Substitutions in a nanobody against a Perkinsela leucine-rich repeat protein

The nanobody covers a patch of helices and loops on a leucine-rich repeat protein from Perkinsela sp. CCAP 1560/4, where charged side chains lie among hydrophobic ones. All structures and binding effects described here are computed, and none has been measured.

Target sequence: MSTILFIALHAAESREYSTHDYIRFQRHCMLAVFDLQQTRQSINRMDKTRILRWRDDPFAVCAWRGVTCMYSIVRAIEWDTELSGDHAVRLTWMDVRWLPPTVHRVLIANQFGCKPSPASTRHFPREVTNLRMSCCALFGSIDMTVLPLSLEILDLAGNQFHGELVLANLPRSLVIMNLRRNDFHSVLVDNESLPSNFRQCALCRYQKNRVHVRTVTGAPVDGRVIVERINIFGRVYID

Starting nanobody sequence: EVQLVESGGGLVQAGGSLRLSCVASGISFEDMPLAWYRQPPGNERDWVATIDEPMKAYADSVKGRFTVSRDNAKNTLYLQMNSLEPEDTATYYCWDYDRDIWGQGTLVTVSS

In silico complex, binder last:
């Protein structure tokens, strides 16, 4: 049964979701990140990720390394190989479209051995405020009209996102977007719709290719939108 | 009052079989993910098996020998243990993941 259909059926019954409903749903989502629902994968695959700590129970998701729960609800995920040293969760595969909607903070970074996988803005966790998924071999395009409404920080640097970035109808809470080192070729900016607390959107491509920037009115782009370039030594500079 | 009660433990010779039961009162097991854990003498609790229909998962040390199942009509979780080894000696507990409720445990002793 699809996760969307499950939620729709409960909403159609006009009842509140209990804490039990959230816990069950979030566990389903966490297991789906690693495709464990198909049950052919051994615990050895998870052991190589180092995600299981002391119980070896893959279903006890609040006991996973890098996962923080509050009252059994997943609130934070932190899988950054550079921050955790020999305790780091090292992923060879993940499906970030299954990140649970309960999470507020996500840091998944520097997953250099990870298989490229798609990311979809529509599946970003709806309650997230801080979403950082950098250097994770993610690909796709970004649809700003479906960003989570509480989002404050979006960091997707060092991935393979492509296409035109449209900065309009941004969440009012949004402060920073780090989109450096991706494959966006153009940016369309609605200067007047940038949120009042917005500080910066920064982007560049991996190579010297130029990012074309324009505004909906033709006016000069707002200075908070920064387009950078990488020289032949891999250093970032502004033209 | 919500309780989980394990039963079916006992003394068995190596190579033997036992079937453990965990009966819930005050709640229904329907739709709930459930686990078996075990605590060997002098050690911490170790995960044994999980059932979250249709999914079942087992620790490597018991895979192929143990089978977890449930009977919702009887509100009961089962653990069928075959080819028992002395290393399986432990107190066995059932656990309700979502409510964080443990049973009192049932002792299994496997003699060589």
């Amino acid at each position: 049964m699809s996760t969307i259909l499950f939620i729709a059926l409960h909403a159609a019954e006009s009842r509140e979701y209990s804490t039990h409903d959230y816990i069950r749903f979030q566990r389903h989502c966490m297991l789906a990140v690693f495709d464990l629902q198909q049950t052919r994968q051994s615990i050895n695959r998870m052991d190589k990720t180092r995600i299981l700590r002391w119980r070896d129970d893959p279903f006890a998701v609040c006991a996973w390394r890098g996962v923080t729960c509050m009252y059994s609800i997943v609130r934070a995920i932190e899988w950054d190989t550079e921050l955790s040293g020999d305790h780091a969760v090292r992923l060879t595969w993940m499906d970030v479209r299954w990140l649970p909607p309960t999470v507020h903070r996500v840091l998944i970074a520097n997953q250099f051995g990870c298989k490229p996988s798609p990311a979809s803005t529509r599946h970003f966790p709806r309650e997230v405020t801080n979403l950082r998924m950098s250097c994770c071999a993610l690909f796709g395009s970004i649809d700003m009209t479906v960003l989570p409404l509480s989002l404050e920080i979006l960091d997707l640097a060092g991935n393979q996102f492509h296409g035109e970035l449209v900065l309009a109808n941004l969440p009012r809470s949004l402060v920073i977007m780090n989109l450096r080192r991706n494959d966006f070729h153009s940016v369309l900016v609605d200067n007047e719709s940038l949120p009042s607390n917005f500080r910066q959107c920064a982007l560049c491509r991996y190579q010297k290719n130029r990012v074309h920037v324009r505004t909906v009115t033709g006016a000069p782009v707002d200075g908070r939108v920064i387009v950078e370039r990488i020289n032949i030594f891999g250093r970032v500079y502004i033209d | 009052e919500v309780q989980l009660v394990e039963s079916g433990g006992g003394l068995v010779q190596a190579g033997g079989s036992l079937r453990l039961s965990c009966v819930a009162s005050g709640i229904s097991f329907e739709d709930m993910p459930l686990a078996w854990y075990r605590q060997p003498p002098g050690n911490e609790r170790d995960w044994v098996a999980t059932i979250d229909e249709p999914m079942k998962a087992y620790a490597d040390s018991v895979k192929g020998r143990f089978t977890v199942s449930r009977d919702n009509a009887k509100n009961t979780l089962y653990l069928q243990m075959n080819s028992l080894e002395p290393e399986d000696t432990a107190t066995y507990y059932c656990w309700d993941y979502d409510r964080d409720i443990w049973g009192q445990g049932t002792l299994v002793t496997v003699s060589s």

Numbering runs sequentially along each chain and follows no antibody scheme. In the starting model, the binder's CDR2 gathers around target Phe59, while its framework residues Tyr37 and Trp47 meet the target loop from Arg55 to Pro58. CDR1 touches the target helix bearing His20 and Arg27, and CDR3 spans helix and loop. Every design makes substitutions in the parent, the best binder up to that point.

Design 1 is p.Trp95Arg/p.Asp98Asn. Binder Trp95 rests on target Ala60, while Asp98 hydrogen-bonds to target His20, touches Ile23 and forms a salt bridge with Arg27. Predicted affinity falls, and the starting sequence remains the parent. The variant cannot be placed reliably, but removing a negative charge and adding a positive one may suit the arginine-bearing helix poorly.

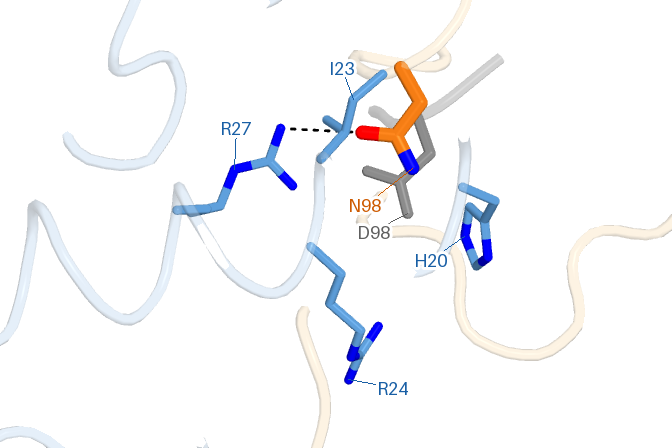
Binder p.Asp98Asn beside target His20, Ile23, Arg24 and Arg27, with the old side chain gray, the new one orange and target residues blue. In every panel, a dashed line is a polar contact in that particular model; the text follows the consensus of the predictions, so the two can differ.

Design 2 carries p.Asp31Glu/p.Asp52Trp/p.Lys56Ser/p.Tyr97Phe. The first three original residues only graze the target, whereas Tyr97 hydrogen-bonds to target Asp57 and lies against Phe59 and Ala60. The set is computed to be strongly unfavorable, with no dependable binding geometry. Phenylalanine lacks the hydroxyl that likely serves Asp57, although the bulky tryptophan could also contribute.

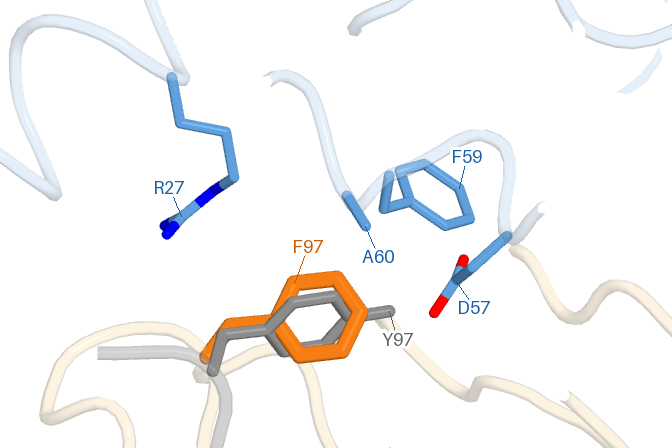
Binder p.Tyr97Phe with target Arg27, Asp57, Phe59 and Ala60.

Design 3 combines p.Met55Leu/p.Ala57Leu/p.Arg99Tyr/p.Asp100Glu. In CDR2, Met55 contacts target Gln37, Thr39 and Phe59, and Ala57 also touches Phe59. In CDR3, Arg99 and Asp100 have no steady partner. Predicted affinity rises sharply, and this design becomes the parent.

Binder Leu55 keeps only Phe59, while Leu57 reaches target Ile43, Pro58 and Phe59. Binder Tyr99 lies against target His20, and Glu100 touches target Ile23 and hydrogen-bonds to Ser72. The nanobody also shifts: its Pro33 gains Phe59, its Asp98 trades Ile23 for Arg24 and makes a backbone hydrogen bond to His20, and its Trp95 and Tyr97 leave Ala60. Fuller hydrophobic packing and a wider CDR3 footprint plausibly explain the gain, but no substitution can be credited alone.

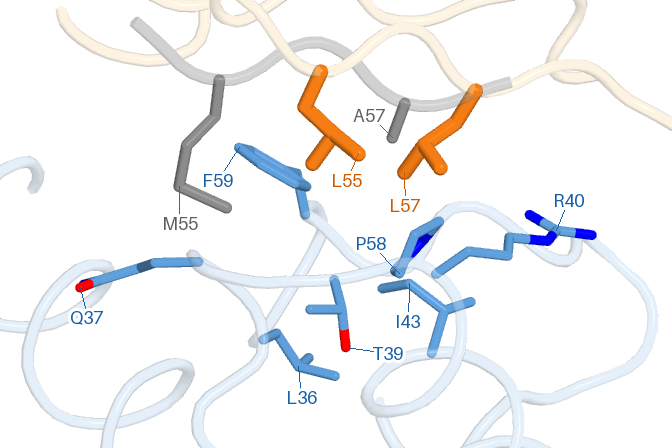
Binder p.Met55Leu/p.Ala57Leu among target residues including Gln37, Thr39, Ile43, Pro58 and Phe59.

Design 4 introduces p.Leu55Phe/p.Asp98Ser. Binder Leu55 touches target Phe59, and Asp98 engages target His20, Arg24 and Arg27. The pair is predicted to destabilize the complex greatly. New contacts are uncertain, but serine cannot keep the Arg27 salt bridge, and the larger ring may crowd Phe59.

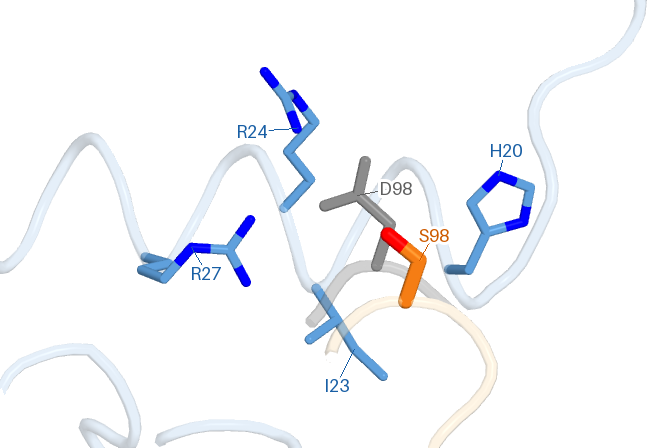
Binder p.Asp98Ser with target His20, Ile23, Arg24 and Arg27.

Design 5, p.Tyr97Asp/p.Tyr99Ser, replaces two CDR3 tyrosines, the first contacting target Asp57 and Phe59 and the second target His20. Computed binding goes down steeply, and no trustworthy arrangement emerges. Likely costs are the loss of both aromatic surfaces and a new negative charge near Asp57.

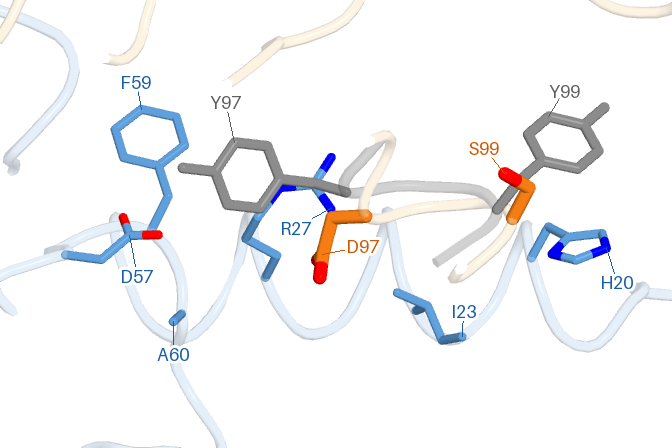
Binder p.Tyr97Asp/p.Tyr99Ser laid onto the parent's pose, near target His20, Asp57 and Phe59.

Design 6 makes p.Pro54Ser/p.Leu57Asp in CDR2. Pro54 has no lasting target contact, while Leu57 sits against target Ile43, Pro58 and Phe59. The change is expected to hurt substantially. Binder Ser54 still has no partner, and the new aspartate only brushes Ile43 and Pro58. A short, charged side chain probably fits this hydrophobic patch badly, though losing proline may also loosen the loop.

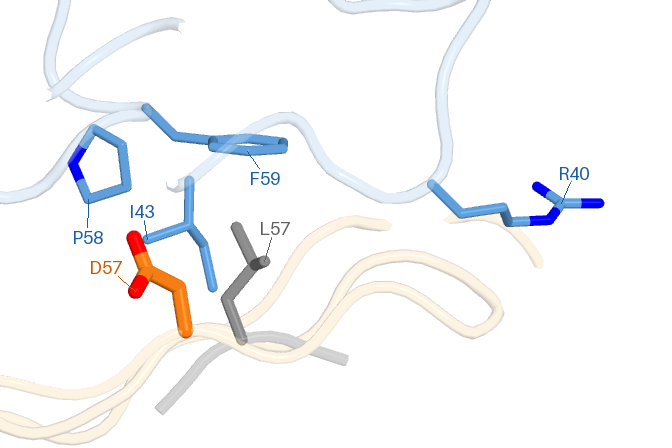
Binder p.Leu57Asp with target Arg40, Ile43, Pro58 and Phe59.

Design 7 is p.Asp31Asn/p.Asp52Phe/p.Lys56Ile/p.Glu100Arg. Binder Asp31 and Lys56 lack steady contacts, Asp52 touches target Phe59, and Glu100 meets target Ile23 and Ser72. Predicted affinity falls far below the parent's. Without a reliable model the cause is unclear, but the set removes three acidic groups from a binder facing several arginines and may break the Ser72 hydrogen bond.

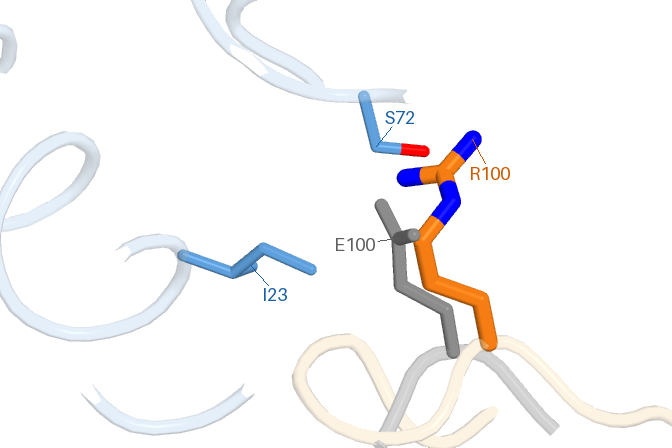
Binder p.Glu100Arg with target Ile23 and Ser72.

Design 8 carries p.Asp52Leu/p.Leu55Pro/p.Tyr97Arg/p.Tyr99Trp. The first three original residues all touch target Phe59, with Tyr97 also bonding to target Asp57, and Tyr99 meets target His20. The combination is computed to be highly unfavorable and leaves the binder's position unresolved. Replacing three neighbors of Phe59 at once may dismantle the packing around its ring.

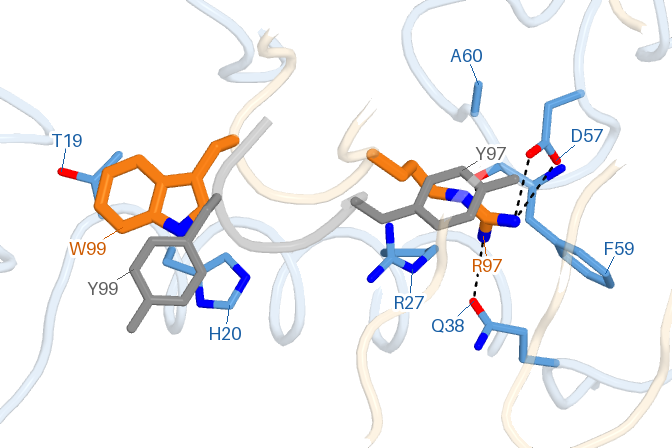
Binder p.Tyr97Arg/p.Tyr99Trp with target residues including His20, Arg27, Asp57 and Phe59.

Design 9 combines p.Thr50Ile/p.Leu55Val/p.Tyr97Phe/p.Tyr99Phe. Binder Thr50 and Leu55 contact target Phe59, Tyr97 contacts both Phe59 and Asp57, and Tyr99 rests on target His20. Computed binding goes down markedly, and new contacts cannot be assigned. As in design 2, the missing Tyr97 hydroxyl is a plausible cause, although neither design isolates it.

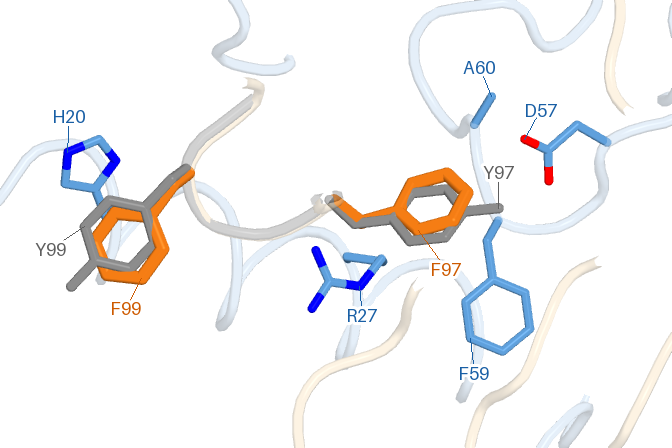
Binder p.Tyr97Phe/p.Tyr99Phe laid onto the parent's pose, near target His20, Asp57 and Phe59.

Design 10 introduces p.Leu57Val/p.Tyr97Arg/p.Asp98Ser/p.Tyr99Phe. Binder Leu57 covers the patch at target Ile43, while the three CDR3 residues link target Asp57 and Phe59 with His20, Arg24 and Arg27. These substitutions are predicted to destabilize the complex severely. No clear binding mode results, perhaps because valine has less reach and CDR3 loses both a ring and a salt bridge.

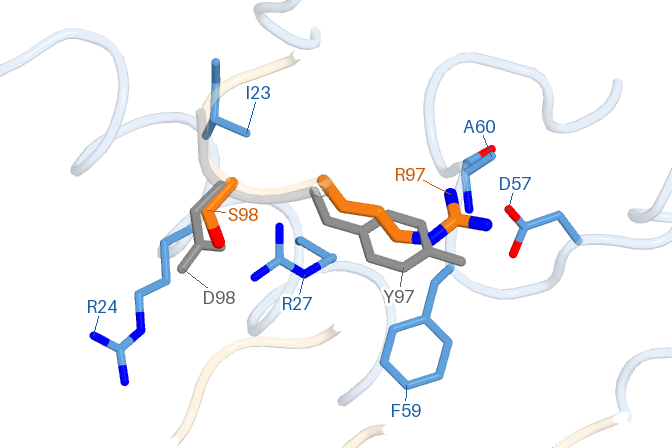
Binder p.Tyr97Arg/p.Asp98Ser laid onto the parent's pose, near target Arg24, Arg27, Asp57 and Phe59.

Design 11 is p.Thr50Val/p.Tyr97His/p.Asp98Glu/p.Tyr99Trp. Binder Thr50 touches target Phe59, and residues 97, 98 and 99 engage partners that include target Asp57, Arg27 and His20, respectively. Predicted affinity falls sharply, with no credible placement. Because the rings and the negative charge persist, the result suggests that side-chain length and shape also matter.

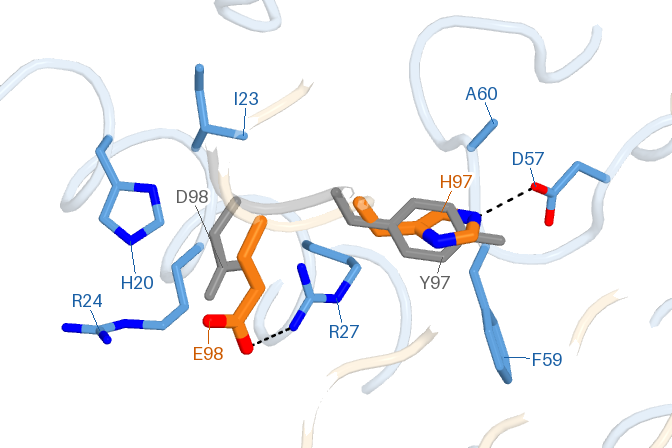
Binder p.Tyr97His/p.Asp98Glu with target residues including Arg24, Arg27, Asp57 and Phe59.

Design 12 makes p.Leu55Ile/p.Asp98Met. Binder Leu55 lies on target Phe59, and Asp98 pairs with target Arg27 beside Arg24 and His20. The pair is expected to hurt considerably. The geometry is undetermined, but neutral methionine cannot supply the salt bridge, and isoleucine's branching may disturb CDR2.

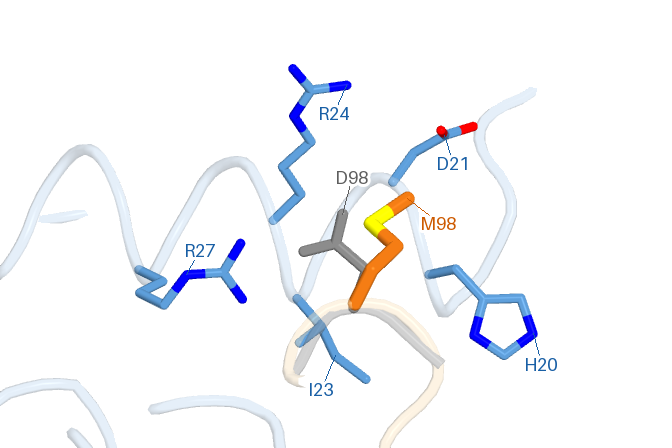
Binder p.Asp98Met laid onto the parent's pose, near target His20, Arg24 and Arg27.

Design 13, p.Thr50His/p.Asp52Phe, alters two CDR2 residues that touch target Phe59. Computed binding goes down by a wide margin. Binder His50 keeps Phe59, but Phe52 meets target Gln38 instead. Binder Leu55 gains target Thr39 and Arg40, and Tyr99 hydrogen-bonds to target His20. Meanwhile, binder Pro33 loses Arg27 and Phe59, and Asp98 loses its backbone bond to His20. The larger side chains seem to push the nanobody into a poorer fit despite the added contacts.

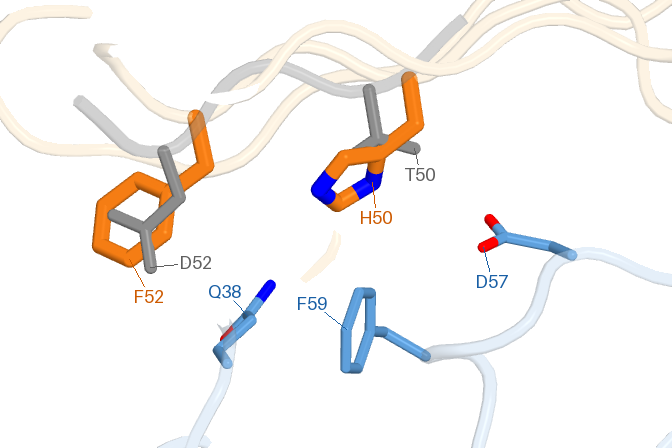
Binder p.Thr50His/p.Asp52Phe with target Gln38, Asp57 and Phe59.

Design 14 introduces p.Met32Asn/p.Pro33Ala into CDR1 of the parent, still design 3. There Met32 has no steady contact, and Pro33 touches target Arg27 and Phe59. The pair is predicted to stabilize the complex and is retained. Binder Asn32 hydrogen-bonds to target Arg24, Ala33 keeps only Phe59, and the backbone bond between Asp98 and target His20 disappears. The new polar contact may outweigh these losses, or removing proline may let the loop settle differently.

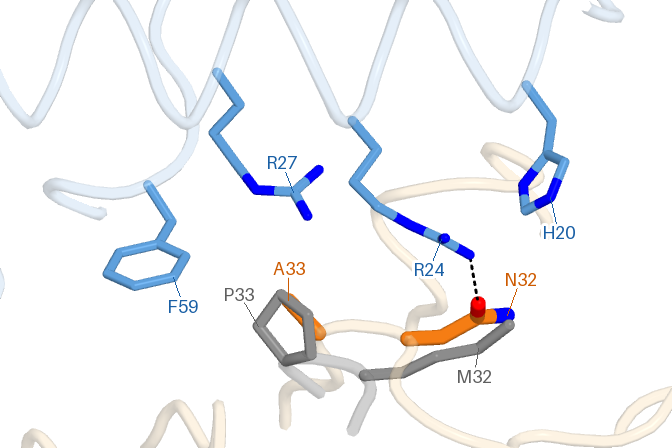
Binder p.Met32Asn/p.Pro33Ala with target His20, Arg24, Arg27 and Phe59.

Design 14 is the best overall, carrying p.Met32Asn/p.Pro33Ala/p.Met55Leu/p.Ala57Leu/p.Arg99Tyr/p.Asp100Glu. Its computed binding is far better than that of the starting nanobody, and its interface is modelled with moderate confidence.

Final nanobody sequence: EVQLVESGGGLVQAGGSLRLSCVASGISFEDNALAWYRQPPGNERDWVATIDEPLKLYADSVKGRFTVSRDNAKNTLYLQMNSLEPEDTATYYCWDYDYEIWGQGTLVTVSS

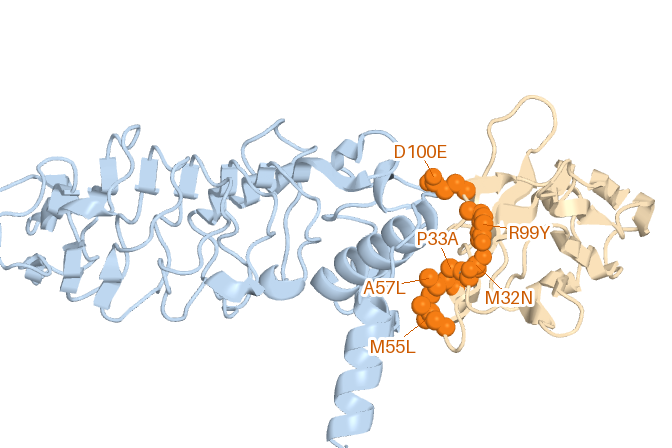
The whole final complex, with the target pale blue, the binder pale orange and side chains that differ from the start shown as orange spheres.

The predictions favor a binder that surrounds target Phe59 with small or medium side chains, here Ala33, Thr50, Asp52 and Leu55, and extends a hydrophobic Leu57 to target Ile43. On the same loop, target Asp57 takes hydrogen bonds from binder Tyr37 and Tyr97, while binder Trp47 covers target Pro58 and binder Asp46 pairs with target Arg55. Along the helix, they favor a short acidic residue at binder position 98, bridging target Arg24 and Arg27, and a polar Asn32 beside Arg24. Binder Tyr99 offers an aromatic ring to target His20, and Glu100 reaches target Ile23 and Ser72.

Since every design changes several residues, these preferences are inferences. With that limit, the predictions argue against replacing binder Tyr97 or Asp98 even conservatively, placing a negative charge at position 57, putting bulky rings at 50 and 52, or making the binder more positive near the target's arginines.